# Reading a Greasy Helix and an Arginine Belt: A Minibinder Against a DUF2726 Protein

How does a small helical protein hold a surface that is oily in one place and strongly positive in the next? That is the problem posed by this target, a DUF2726 domain-containing protein from Bacillota. One of its helices offers L10, L11, V14, F15 and W21. Nearby sit the arginines R24, R26, R82 and R86. Further along, L44, A48 and L132 form a greasy patch beside a strand that runs through Q134.

Everything here, structures and binding outcomes alike, comes from computation, not from laboratory measurement.

The target's sequence: MGLRPQDWTLLALVFMATLFWLFRKRRRVRGKRPDQGSAPTVQLLESAGYKVLKVKPAVDVQMDIGENSFRFELKSDYLVARSDGRRYLVCVYRDGKGMRLQSKMWRNALLRDVLAFRVAGIVVLNMEKETLQQVSFRV

The binder is a 92-residue minibinder built mainly from two long helices. Its starting sequence: SERRRRQIFRLVREVLRVMAQGDREEARGERELRRLSRRDDRALGRGASIREVRRHHRRAERANRRIRRERRRDARRVIRIWIRILELLAAQ

Predicted structure:
């Protein structure tokens, strides 16, 4: 007869490994759809294949200056994800409007948001042309 | 029973083999997703219509579905093998 206690130990170890393997997390985007009645923008983004993770995402920021502490909130309209798990903020852009805002101020605001929300970039959605353009920053 | 013990450990080895094969299959699928994503990044950086973006997402979605199918198939196989192991253990 084989070594029964050692055999049971091996079976238990392999069984536990099997359970971990069966329930292993796959690297995927997780999120909840917005409630019913979502804006047309959400429907457009989802029709394009993005998964909308949050509507009106927000991040709290604390700025410390000596002993003083100031708290403020950064907000965005949408947080979305692509199939590979990378997350993006959505910026709605209209042709001809905000051209002056696409200057230094606009670029700085996008970079601020990318860093604060810890996303891979910005998706610029042109509602009039129904086009999407990804913006990324390299530092 | 020595014969039954040999059968049990043959099945245990098969479980390990299926799990290793499944990990390799998943790694290949994830690499394909990354390649598609990099190609899509270049196209989306230049700007794309919603229809074009949807085409890119459909390719990635097909790769995701294949990975899910392979994981389910391998999981079912592993479960069937464990059922056989338990049957052999209960027959003692």

Each variant changes the best design so far, which we call the parent. The starting design is the first parent.

## D40A

D40 sits on the binder's helix 1, in a salt bridge with the target's R82. What happens when alanine takes its place and the charge disappears?

The replacement is predicted to strengthen binding, so D40A is carried forward into the new parent. The salt bridge goes, and A40 makes almost no contact with R82. Meanwhile the binder's S37 gains modelled hydrogen bonds to R82 and R86, though it no longer packs against D84. Perhaps those new bonds more than repay the lost charge pair, but the contacts alone don't settle it. The neighboring D41 still offers a negative charge to R82 and R86.

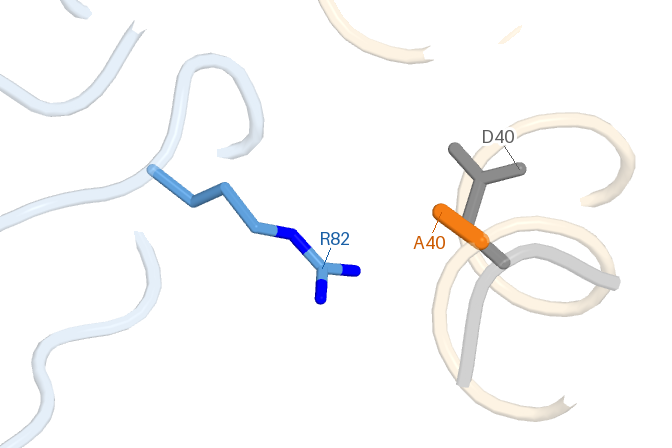
Close-up of D40A, with the old side chain in gray, the new one in orange and the target's R82 in blue. Each close-up shows one of several predicted models, with close polar atoms joined by dashes; some don't hold up in repeat predictions, and the text doesn't count them.

## N64R

N64, on helix 2, hydrogen-bonds to the target's R26 and rests against R28. Suppose we give this position a long, positively charged arginine. Does the extra reach help?

This replacement is predicted to weaken binding, and the parent stays as it was. R64 finds a hydrogen bond to the backbone of the target's S83, but the contacts with R26 and R28 are gone. The binder's I67 and R71 also stop packing on R26. A likely reason is charge: an arginine placed near two arginines is repelled by both.

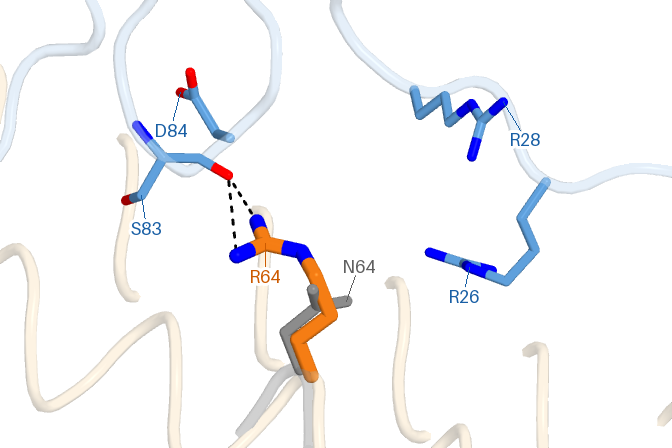
Close-up of N64R, with the target's R26, R28, S83 and D84.

## E26Y

Helix 1 carries E26, which forms a salt bridge with the target's R24. Can an aromatic ring stand in for a negative charge here?

Predicted binding barely moves with this replacement, and the parent is kept. Y26 gives up the salt bridge with R24 and packs against R26 instead. One reading is that the tyrosine ring's contact with an arginine side chain roughly makes up for the lost charge attraction.

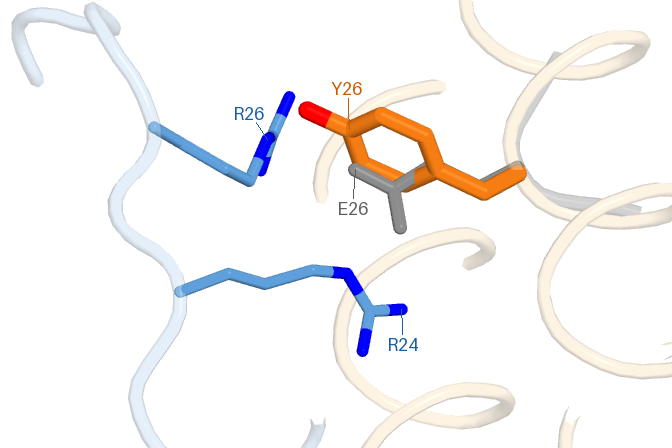
Close-up of E26Y, with the target's R24 and R26.

## N64D

Return to position 64, where asparagine meets R26 and R28. If the surroundings are positive, what does a negative aspartate do?

It is predicted to leave binding about where it was, so the parent is unchanged. D64 does form salt bridges with both R26 and R28, as its charge would suggest. Elsewhere, though, the binder's S37 loses its hydrogen bonds to R82, and D41 loses one to Q134, while R54 and H57 pick up contacts with S47 and A48. The local gain may be offset by the losses at a distance.

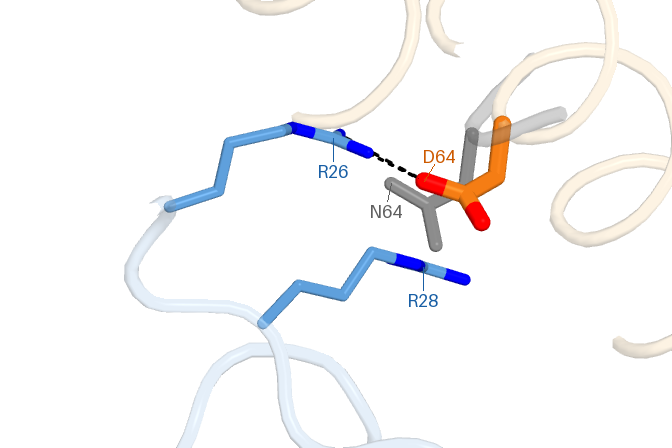
Close-up of N64D, with the target's R26 and R28.

## I50M

I50 opens helix 2. Its side chain packs among the target's L44, A48, E130 and L132, and its backbone hydrogen-bonds with that of E130. Methionine is also greasy, but longer and unbranched. Is greasiness enough?

The replacement is predicted to diminish binding, and I50 stays in the parent. M50 keeps no steady contact with the target, and even the backbone hydrogen bond is lost. Methionine's more flexible chain probably settles less firmly in this patch than the compact, branched isoleucine.

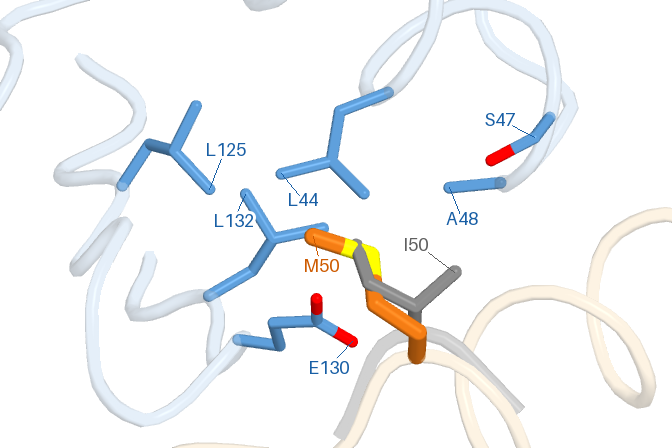
Close-up of I50M, with the target's L44, S47, A48, L125, E130 and L132.

## S37P

In the parent, helix 1's S37 hydrogen-bonds to the target's R82, D84 and R86. What if this small polar residue becomes proline?

Binding is predicted to weaken, and the parent keeps its serine. P37 still lies near the same target residues, but every one of those hydrogen bonds is gone. Proline has no hydroxyl group to replace serine's, which probably accounts for part of the loss.

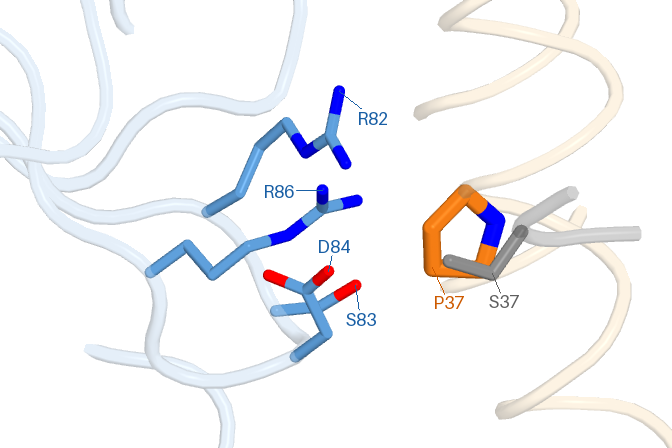
Close-up of S37P, with the target's R82, S83, D84 and R86.

## R5K, F9V and N64W

Now three replacements arrive together. Near the start of helix 1, R5 pairs with the target's D7 and packs on L3, while F9 packs on D7, L10 and L11. On helix 2, N64 meets R26 and R28. What do lysine, valine and tryptophan do in their places?

Together they are predicted to diminish binding by a large margin, and none is carried forward. K5 keeps its contact with L3 but loses the salt bridge with D7. V9 touches nothing steadily, and W64 packs on R26 and R28 without asparagine's hydrogen bond. Valine is much smaller than phenylalanine, which may explain the empty space at position 9. How the damage divides among the three can't be told.

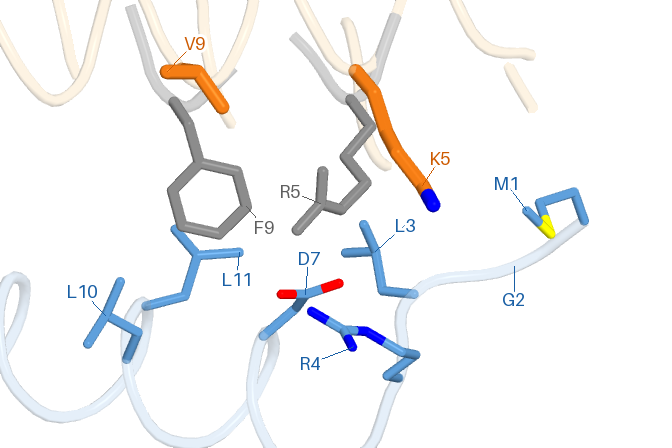
Close-up of R5K and F9V, with the target's M1, G2, L3, R4, D7, L10 and L11.

## V12M, G45P and G47V

V12 packs on the target's V14 from the middle of helix 1. G45, at that helix's far end, makes a backbone hydrogen bond to Q133, and G47, in the loop, lies close to L132 and Q133. Would more side chain at all three places tighten the fit?

The set is predicted to weaken binding, so the parent stands. Oddly, the direct contacts look richer: M12 reaches L10 and L11 as well as V14, V47 packs on T131 and Q133, and P45 retains its hydrogen bond. Against this, L16 no longer packs on V14, L44 leaves L132, and S37 loses its backbone hydrogen bond to R82. The contacts don't show which replacement is responsible.

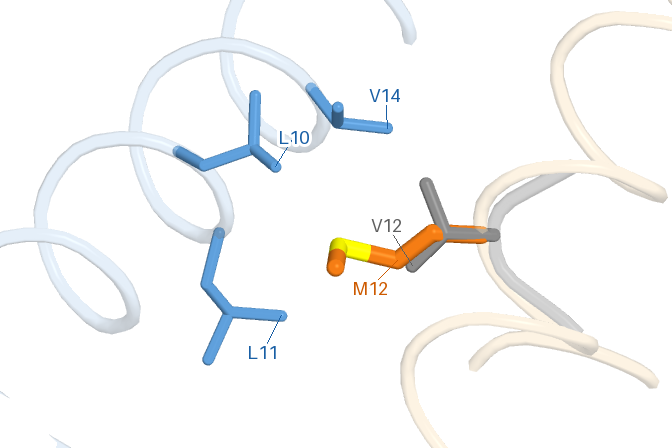
Close-up of V12M, with the target's L10, L11 and V14.

## A48Y, I50N and A60L

The binder's A48, in the loop, shares a backbone-to-backbone hydrogen bond with the target's L132. I50 fills the greasy patch just after it, and A60, further along helix 2, sits near S83. What follows if they become tyrosine, asparagine and leucine?

Predicted binding declines, and the parent is retained. L60 gains packing on R82, S83 and D84. Y48, however, loses the backbone bond, and N50 keeps only A48 from the old patch while adding a hydrogen bond to S47. A polar asparagine is a poor substitute for isoleucine among greasy neighbors, a plausible cause, though the three changes can't be separated.

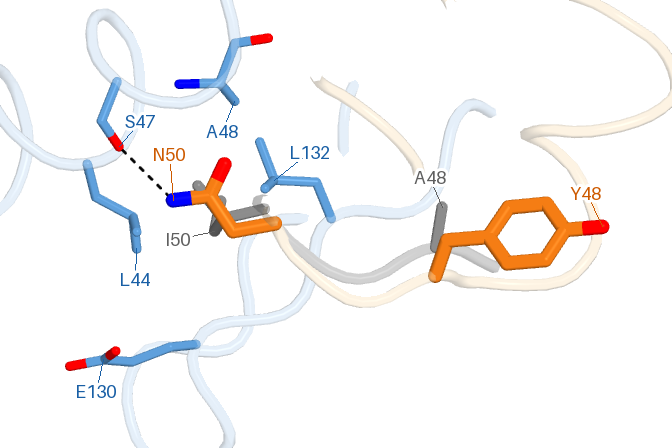
Close-up of I50N and A48Y, with the target's L44, S47, A48, E130 and L132.

## I67V

I67, on helix 2, lies against the target's R26. Valine has nearly the same shape but is a little smaller. Does so small a trim matter?

It is predicted to weaken binding, and isoleucine remains in the parent. V67 still packs on R26, yet the binder's E30 loses its salt bridge with that same arginine. Perhaps the smaller side chain holds R26 less well in place for E30.

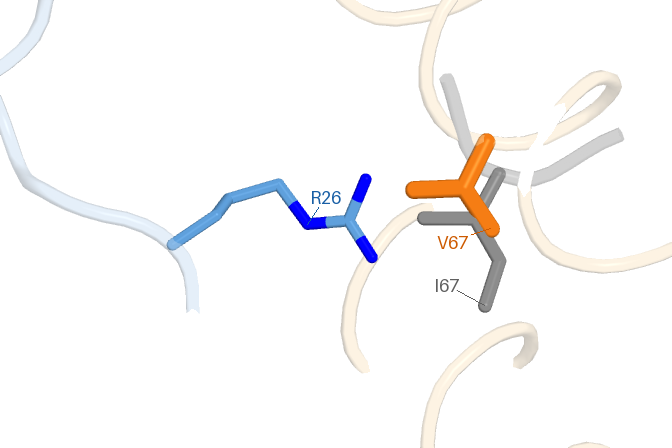
Close-up of I67V, with the target's R26.

## V78I

Toward the end of helix 2, V78 packs on the target's W21. Here the exchange runs the other way, from valine to the larger isoleucine. What does the added bulk do against a broad aromatic ring?

Very little: predicted binding is essentially unchanged, and the parent keeps valine. I78 packs on W21 just as V78 does. Nearby, the binder's R71 swaps its contacts with R24 and R26 for contacts with W21. Both side chains are greasy and branched, so W21 probably accepts either.

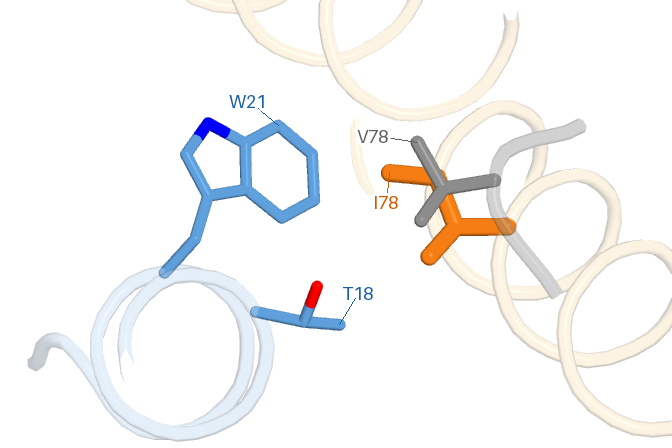
Close-up of V78I, with the target's T18 and W21.

## L16F, D41L and V53W

L16 on helix 1 packs on the target's V14. D41, on the same helix, forms salt bridges with R82 and R86, and V53 on helix 2 packs on A48 and L132. What if all three become larger and greasy?

The trio is predicted to diminish binding, and the parent goes on without it. The binder's modelled position on the target shifts. F16 still meets V14, but L41 now lies against F72 and R112, and W53 against F70. Leucine can't pair with arginines as aspartate does, which may help to unseat the old arrangement. The effect still belongs to the trio, not to any one member.

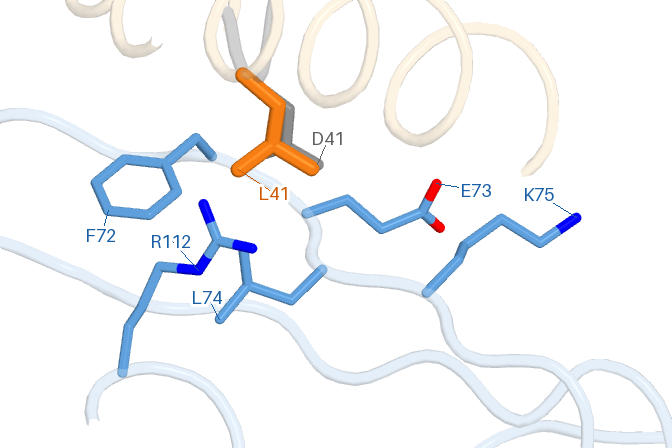
Close-up of D41L, with the old binder laid onto the new pose and the target's F72, E73, L74, K75 and R112.

## G22Y

G22 lies on helix 1, close to the target's W21 but with no side chain to offer it. Would a tyrosine make use of that neighbor?

The replacement is predicted to weaken binding, so glycine stays. Y22 does pack on W21. At the same time E30 loses its salt bridge with R26, N64 loses its hydrogen bond there, and V53 no longer packs on A48. The large ring may fit only by disturbing its surroundings.

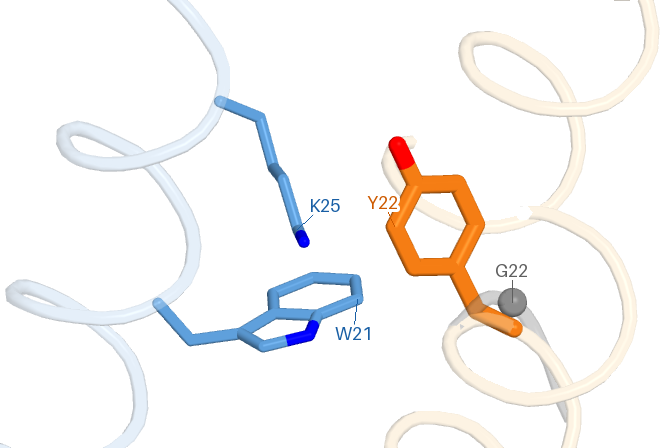
Close-up of G22Y, with the target's W21 and K25.

## R5Y, E30D and I50M

Three helix positions change at once: R5, paired with the target's D7; E30, in salt bridges with R26 and R28; and I50, in the greasy patch. Can tyrosine, a shorter acid and methionine serve as well?

Binding is predicted to diminish, and the parent is unaltered. Y5 keeps hold of L3 and D7, now through a hydrogen bond instead of a salt bridge. M50 this time preserves all of isoleucine's listed contacts. D30, by contrast, reaches nothing steadily. Aspartate is one carbon shorter than glutamate, which probably leaves it short of the arginines, but the result can't be pinned on it alone.

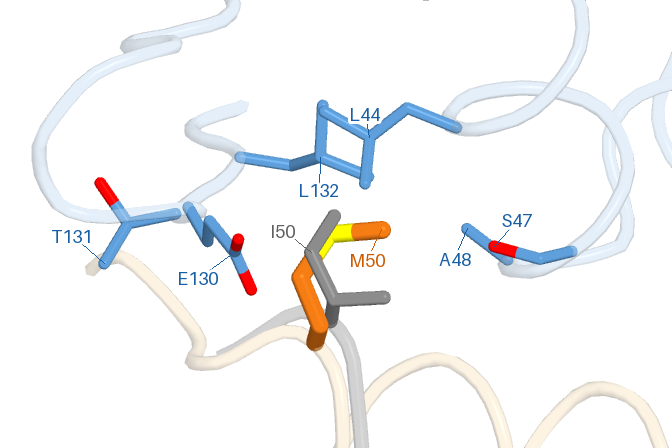
Close-up of I50M, with the target's L44, S47, A48, E130, T131 and L132.

## V53A

V53, on helix 2, packs on the target's A48 and L132. How much does the interface depend on a side chain of that size?

Not much, it seems: predicted binding holds level, and the parent keeps valine. A53 loses A48 but still touches L132. I50 gives up its backbone bond with E130 while gaining contact with S47, and S37 packs on D84. Alanine is smaller but still nonpolar, which may be all this spot requires.

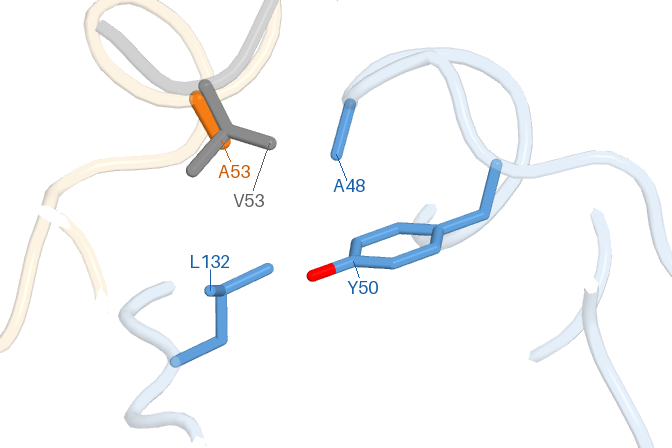
Close-up of V53A, with the target's A48, Y50 and L132.

## H57N, R59A and A60M

On helix 2, H57 hydrogen-bonds to the backbone of the target's G49, R59 has no steady contact, and A60 sits near S83. What happens when they become asparagine, alanine and methionine?

Together they are predicted to boost binding by a large margin, and all three join the parent. N57 hydrogen-bonds to S83 and to the backbone of A48, while M60 packs on R82, S83 and D84. L33 and S37 also pack on D84. A59 still touches nothing. The larger methionine probably covers surface that alanine left open, but the gain belongs to the set, with no way to share it out.

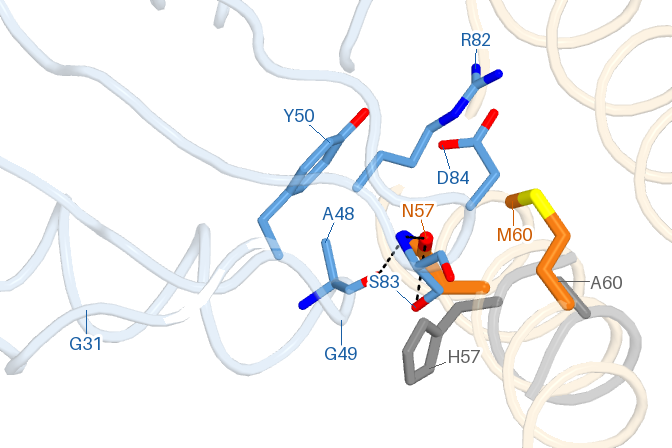
Close-up of H57N and A60M, with the target's G31, A48, G49, Y50, R82, S83 and D84.

The best design therefore carries D40A, H57N, R59A and A60M, and its predicted binding is far stronger than the starting design's. Its sequence: SERRRRQIFRLVREVLRVMAQGDREEARGERELRRLSRRADRALGRGASIREVRRHNRAMERANRRIRRERRRDARRVIRIWIRILELLAAQ

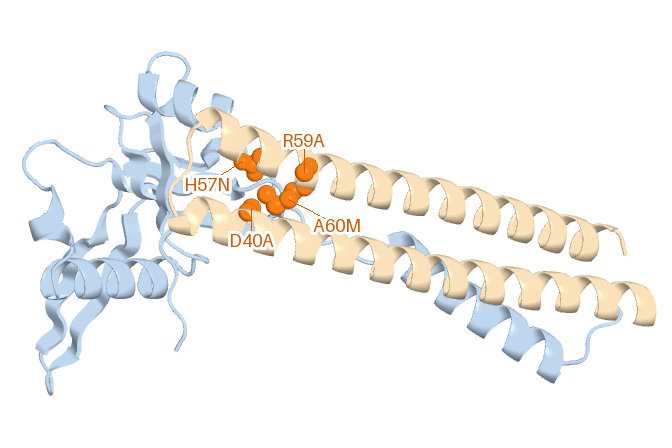
The whole final complex, with the target in pale blue, the binder in pale orange and the side chains that differ from the start as orange spheres.

## What this target wants from a binder

What, then, do the predictions favor? At the greasy patch of L44, A48 and L132, they favor isoleucine at position 50. Methionine does worse alone, and both methionine and asparagine appear in weaker sets. Position 53 is more forgiving: valine and alanine do equally well, while tryptophan is seen only in a weaker trio.

Along the target's first helix, F9, V12 and L16 supply greasy contacts, though no variant tests them singly. Valine or isoleucine serves at 78 against W21, while glycine is preferred to tyrosine at 22.

Around the arginines, the lesson is selective. Asparagine or aspartate suits position 64, and arginine there is best avoided. Glutamate and tyrosine are level at 26, and isoleucine is better than valine at 67. Alanine surpasses aspartate at 40, so a salt bridge isn't automatically worth keeping. Retaining the acids at 30 and 41 looks sensible, but their replacements were tested only in company. Serine is favored over proline at 37.

Near G49, S83 and D84, asparagine at 57 and methionine at 60 belong to the strongest set, together with alanine at 59. Leucine at 60 touches the same residues as methionine within a weaker set, so contact there is no guarantee by itself. Broadly, the predictions favor compact greasy side chains in the patch, polar or acidic ones beside the arginines, and caution with any bulky addition that disturbs its neighbors.